The starting design was a 67-residue helical minibinder, modelled with its first and third helices against a bacterial cupin domain.

Target: MTVVRHADRRRTETPNAVMTTLASPTLGGSGHALWQVRMDPGAAGPEHRMTGEQLWTVVDGAATVEIEGDGPSELGPGDTVVLPAGRLRRIVADERAGLSALVTGPGDARAELSDGTDRGTPGWIA

Starting design: GRPKTPAERRFEEAVLLAIFLFMNGPLPAEEIRGLAEHFRRDAPSPDPEAAAKFEAFLSRQLAERER

Here is the predicted structure of the unmutated complex.
């Protein structure tokens, strides 16, 4: 049994979001990654795909999920979206409320851009 | 929504570059300064609010490296 203490969470900040890793392969030795995402009002994530499935549960605020092959979906607090591996997606935080979400997926998942560029495993997942 | 202008697309692509540079952790101050210059010279945002937010982000990152 491994406990990851609140004080030992890993924070990663990018221009569009703050990710706080709660558990991952390098934080607690888990094959699953678990992290919090915070996006300011109107922030937009990149269009990308992941090699692993992700679950996003909205904790606060709202978001629009844009995913290849489907129309956009609006998410509010308590909603969970299942993002399949390999499909291009983009998350856009609500223009007024922003987004706070809890996210999980495989700890070895890799990010790929729409042009096929492999960016490796994001630091908040690894 | 309307189609994005070339200037909007260039800025968005530059923000994407910054996301990928920061995805593995903080950057050295020299790299942050180079990124800021790239945005000013090559990919300025046509939206003043977006430009201000991104500049504030880079300024915070730079201040953290110099503490």

On helix 1, the binder's Ile19 lay across the target's Thr14, Pro15, Asn16 and Pro46, with other hydrophobic side chains around it. Helix 3 covered the target's Glu13 to Pro15, where a strand runs into a loop. Every structure here, and every gain, loss or tie in binding, was computed rather than measured.

The first trial combined E12D and M23V on helix 1. Glu12 had formed a salt bridge with the target's Arg90, while Met23 lay against target residues Arg119, Pro122 and Trp124 and shared a backbone hydrogen bond with Gly123. With both replacements in place, predicted binding was far weaker than for the starting design. No reliable pose emerged. The shorter side chains may have fallen short of their partners, though their effects could not be separated.

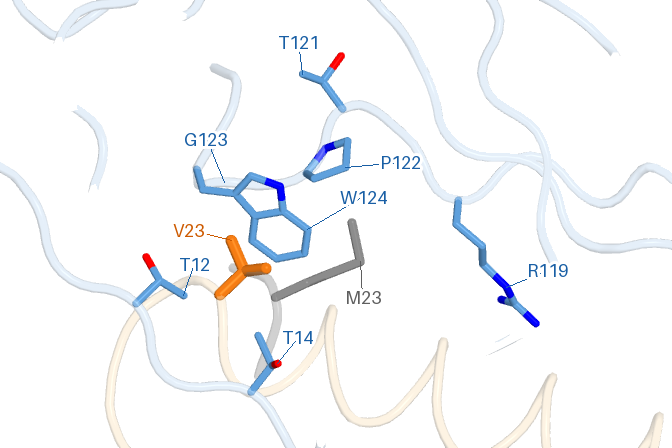
M23V near target residues including Arg119, Pro122 and Trp124, with the old side chain gray, the new one orange and the target's residues blue. Each close-up shows one of several predicted models, with close polar atoms joined by dashes; the text follows the consensus of the predictions, so the two can differ.

The second trial made F20I and F22K on the same helix. Phe20 had touched the target's Leu113 and Arg119, and Phe22 its Thr14. Versus the starting design, this variant was predicted to be much the weaker binder. It could not be placed with confidence, perhaps because one or both rings supplied necessary hydrophobic surface.

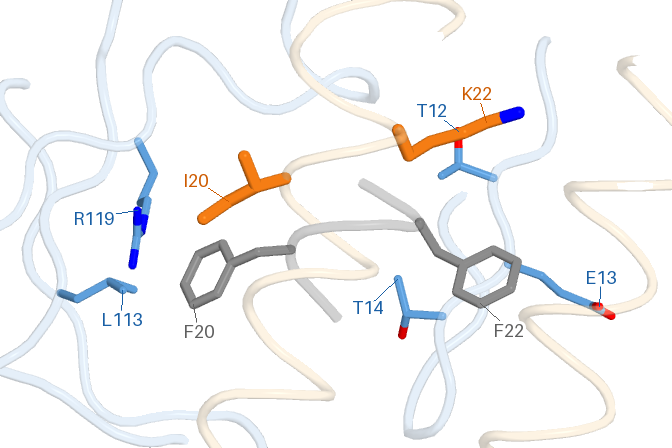
F20I and F22K near the target's Thr14, Leu113 and Arg119.

Next came L16T, at a helix 1 leucine that rested on the target's Pro46 and Leu113. For this binder, the replacement helped predicted binding, and the variant became the best design so far. Thr16 only grazed Pro46, but the binder's Phe20 now reached that proline, while its Ala18 lost contact with the target's Pro15. Leucine's particular shape may have kept Phe20 from settling in.

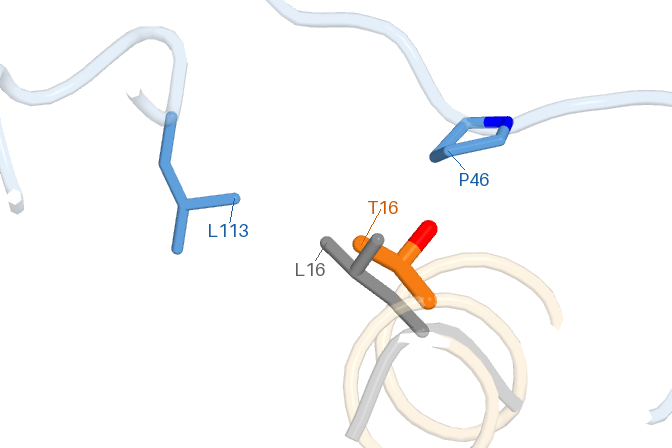
L16T beside the target's Pro46 and Leu113.

With Thr16 carried forward, the fourth trial paired F22S with F57Y. Phe22 had touched the target's Thr14 and Pro15, and Phe57, on helix 3, covered its Glu13 through Pro15. The computed effect on binding was strongly unfavorable. Ser22 still met Thr14 and Tyr57 kept the old ring's partners, but the binder's Asn24 lost a hydrogen bond to the target's Gly123 backbone. Serine may have buried too little surface, or tyrosine's hydroxyl may have fitted poorly.

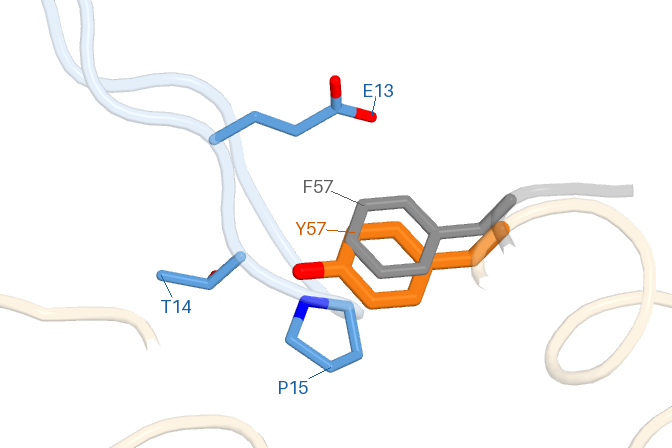
F57Y beside the target's Glu13, Thr14 and Pro15.

The fifth trial introduced F20L and F54A. Phe20 had contacted the target's Pro46, His48, Leu113 and Arg119, and Phe54, on helix 3, its Pro15. One would expect this variant to bind more weakly than the best design so far. Leu20 reached only Leu113 and Arg119 and lost a backbone hydrogen bond to the latter. Ala54 made no lasting contact, although the binder's Ala18 returned to Pro15. Reduced hydrophobic coverage at either site was a plausible cause.

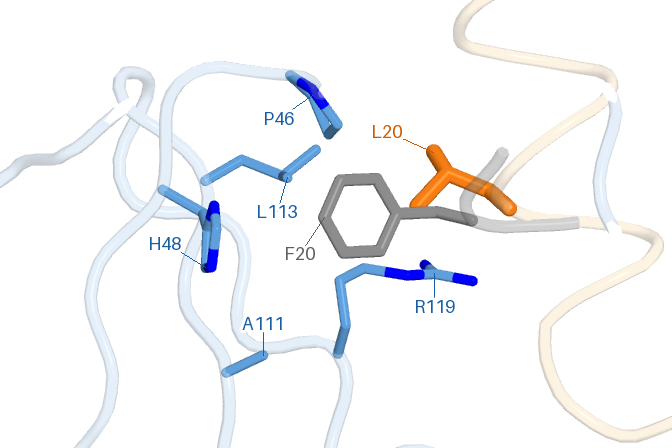
F20L among the target's Pro46, His48, Leu113 and Arg119.

In the sixth trial, F57N alone replaced the ring over the target's Glu13, Thr14 and Pro15. Assessed for binding, the variant was predicted to hold far less strongly than the best design so far. It had no dependable pose, suggesting that a small polar amide could not stand in for a broad nonpolar ring.

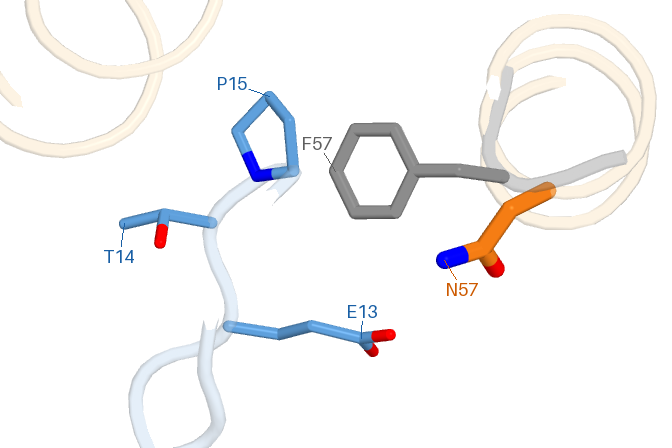
F57N, laid onto the earlier design's pose, with the target's Glu13, Thr14 and Pro15.

The seventh trial, F22V, changed the ring that touched the target's Thr14 and Pro15. With valine in place, modelled binding was far weaker than for the best design so far, and the binder's placement became uncertain. Since valine is also nonpolar, the position probably needed phenylalanine's reach or flat shape as well as its hydrophobicity.

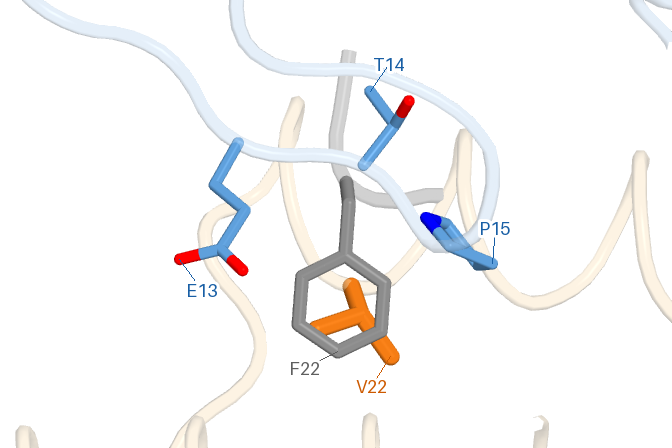
F22V, laid onto the earlier design's pose, with the target's Glu13, Thr14 and Pro15.

The eighth trial brought L17E and N24K to helix 1. Leu17 had no regular partner on the target, and Asn24 hydrogen-bonded to the target's Gly123 backbone. Versus the best design so far, this variant was predicted to be the stronger binder, and both replacements were kept. Glu17 formed a salt bridge with the target's Arg119, and Lys24 bonded to the backbone of its Thr121. The added charge pair, the relocated hydrogen bond or both could account for the gain.

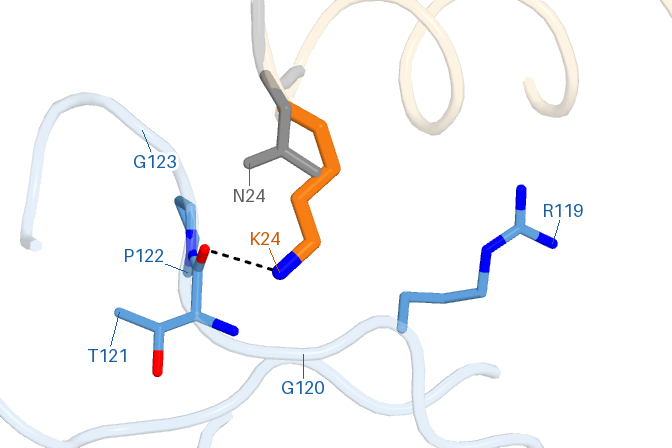
N24K beside the target's loop from Arg119 to Gly123.

The ninth trial, A36R, altered a helix 2 residue with no sustained target contact. For this binder, the replacement was computed to be roughly neutral, and it was not kept. Arg36 did not engage the target either, which probably explained the tie.

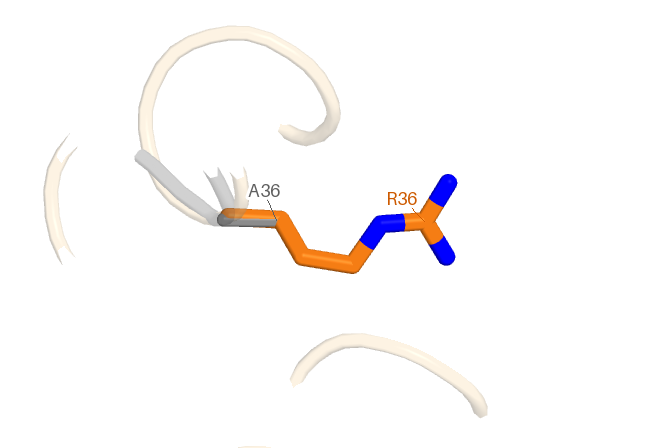
A36R, with no target residue close enough to be drawn.

The tenth trial made F54I and R65A on helix 3. Phe54 had leaned on the target's Pro15, while Arg65 had no consistent contact. The predicted effect on binding was favorable, and both replacements entered the best design so far. Ile54 still met Pro15 and Ala65 found no partner, so the contacts did not explain the improvement.

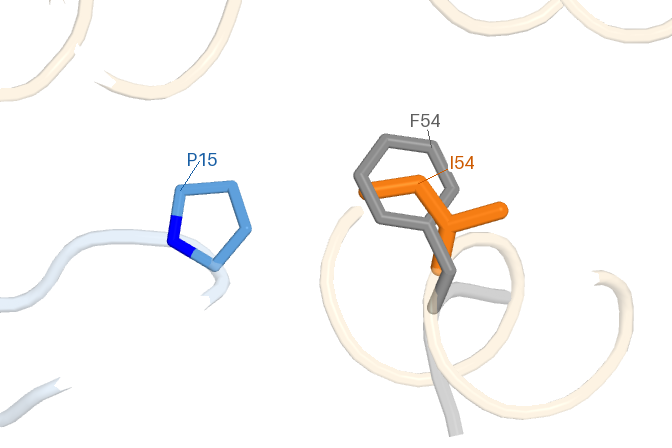
F54I beside the target's Pro15.

The eleventh trial combined I54Y with R60T, again on helix 3. Ile54 had touched the target's Pro15, and Arg60 formed a salt bridge with its Glu13. One would expect this variant to bind less tightly than the best design so far. Tyr54 stayed on Pro15, but Thr60 no longer engaged the target. The missing salt bridge was a likely cost, though the bulkier residue at 54 could also have contributed.

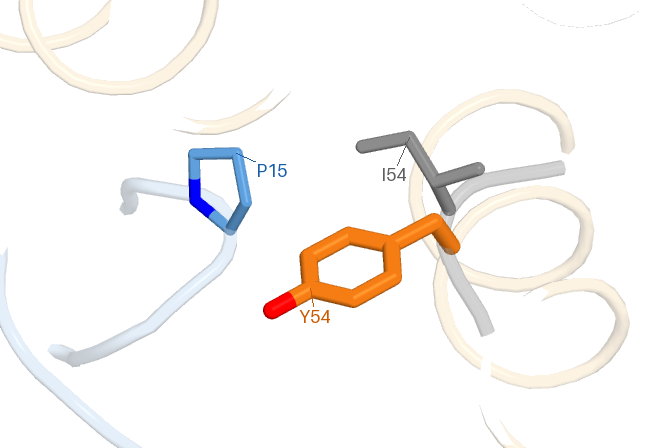
I54Y beside the target's Pro15.

In the twelfth trial, I19L accompanied R60H. Ile19 had spanned the target's Thr14, Pro15, Asn16 and Pro46, and Arg60 paired with its Glu13. When binding was computed, the variant held less strongly than the best design so far. Leu19 kept the same neighbors, His60 made a hydrogen bond in place of the salt bridge, and the binder's Phe20 lost the target's His48. Weaker charge attraction or subtly shifted packing may have been responsible.

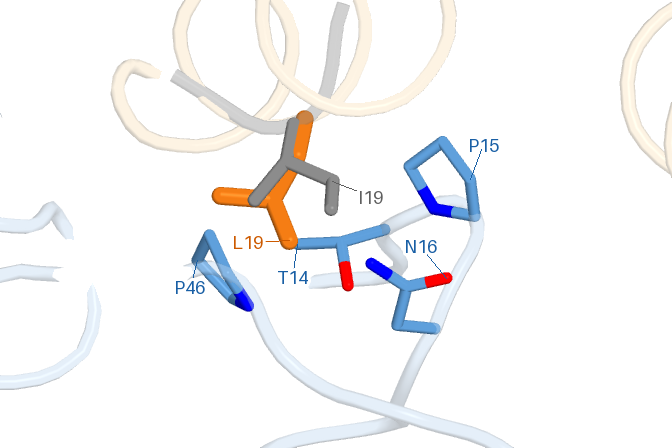
I19L among the target's Thr14, Pro15, Asn16 and Pro46.

The thirteenth trial made V15E and F22S on helix 1. Val15 had just brushed the target's Pro15, and Phe22 rested on its Thr14. With these in place, predicted binding was far weaker than for the best design so far. Glu15 had no stable contact, while Ser22 remained on Thr14. The result fitted a need for a large ring at 22, although the new charge might also have hurt.

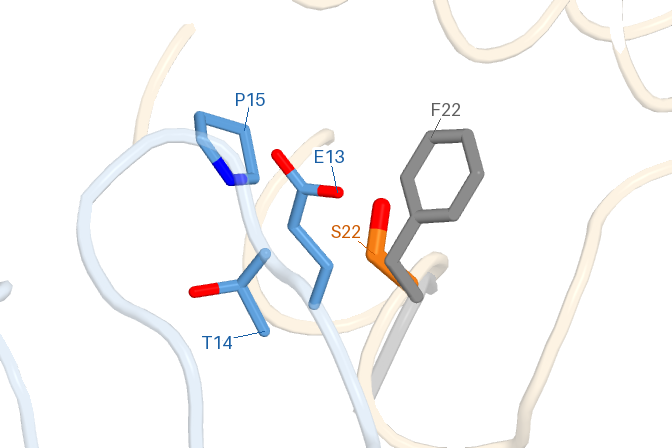
F22S beside the target's Glu13, Thr14 and Pro15.

The fourteenth trial paired T16M with Q61K. Thr16 by now sat against the target's Pro46, and Gln61, on helix 3, lightly touched its Glu13. Versus the best design so far, this was predicted to be about as good a binder, and neither replacement was kept. Met16 stayed on Pro46 and Lys61 formed a salt bridge with Glu13, but the binder's Glu64 also came near that glutamate. Attraction and repulsion may have cancelled.

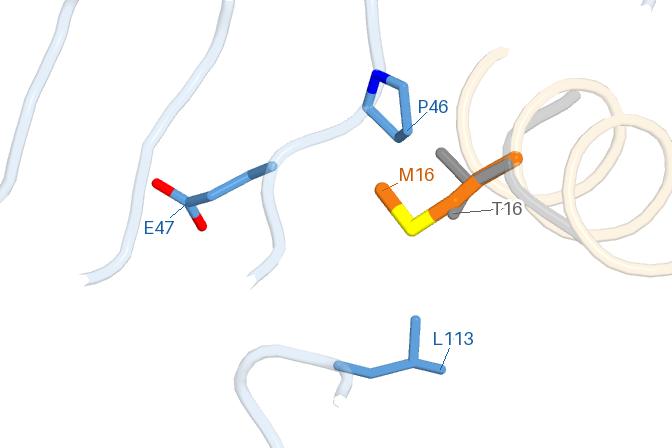
T16M near the target's Pro46, Glu47 and Leu113.

The fifteenth trial introduced F20R and F57I. Phe20 had nestled among the target's Pro46, His48, Leu113 and Arg119, and Phe57 covered its Glu13 through Pro15. For this binder, the pair severely hindered predicted binding. No trustworthy pose was found. Arginine might have been repelled by the target's Arg119, and isoleucine might have covered too little of the strand.

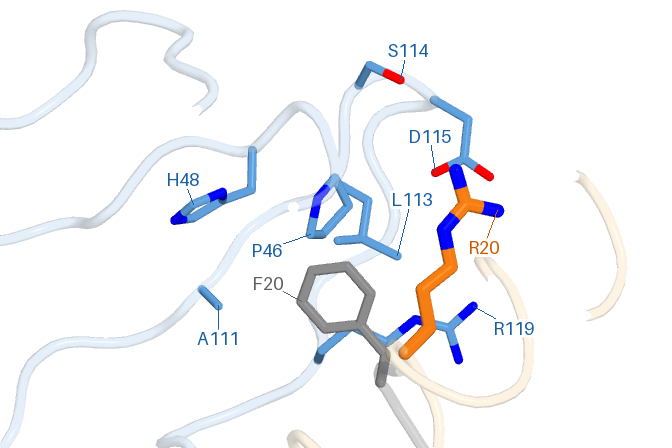
F20R near target residues including Pro46, His48, Leu113 and Arg119.

The sixteenth trial made F20E and I54E. Phe20 had those same target neighbors, and Ile54 lay on the target's Pro15. The modelled effect on binding was strongly unfavorable relative to the best design so far. Glu20 gained a salt bridge with the target's Arg119 but lost Pro46 and His48, Glu54 scarcely reached Pro15, and the binder's Lys24 lost its hydrogen bond to the target's Thr121. A new charge pair apparently could not repay the lost hydrophobic packing.

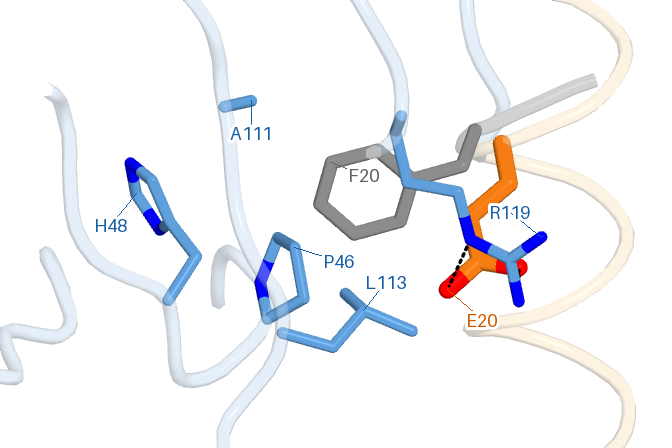
F20E among the target's Pro46, His48, Leu113 and Arg119.

The best design overall came from the tenth trial. It carried L16T, L17E, N24K, F54I and R65A, had a confidently modelled interface, and was predicted to bind far better than the start.

Final design: GRPKTPAERRFEEAVTEAIFLFMKGPLPAEEIRGLAEHFRRDAPSPDPEAAAKIEAFLSRQLAEAER

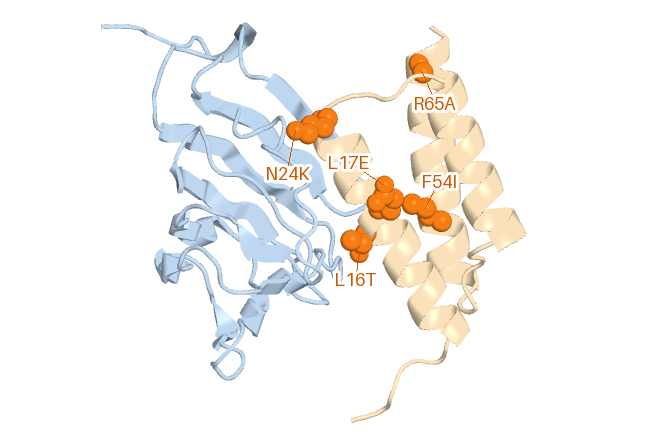
The whole final complex, with the target pale blue, the binder pale orange and the side chains that differ from the start as orange spheres.

Taken together, the predictions favored a hydrophobic center with polar partners around it. The clearest preferences were for phenylalanine at binder positions 22 and 57, over the target's Glu13 to Pro15 stretch, where a single replacement at either site was very costly. The best design also kept Phe20 against the target's Pro46, His48, Leu113 and Arg119, Ile19 across its Pro15 and Pro46, and Met23 by its Pro122 and Trp124, although these were changed only alongside other residues. Isoleucine appeared to suit binder position 54. At 16, threonine outranked leucine, and methionine seemed tolerable.

Around that center, the predictions favored an acid at binder position 17 facing the target's Arg119, lysine at 24 reaching its Thr121 backbone, and arginine at 60 paired with its Glu13, all on the evidence of paired replacements. They argued against shrinking the rings at 20, 22 and 57 or making them polar, and against trading hydrophobic coverage for charge, even where a salt bridge could form.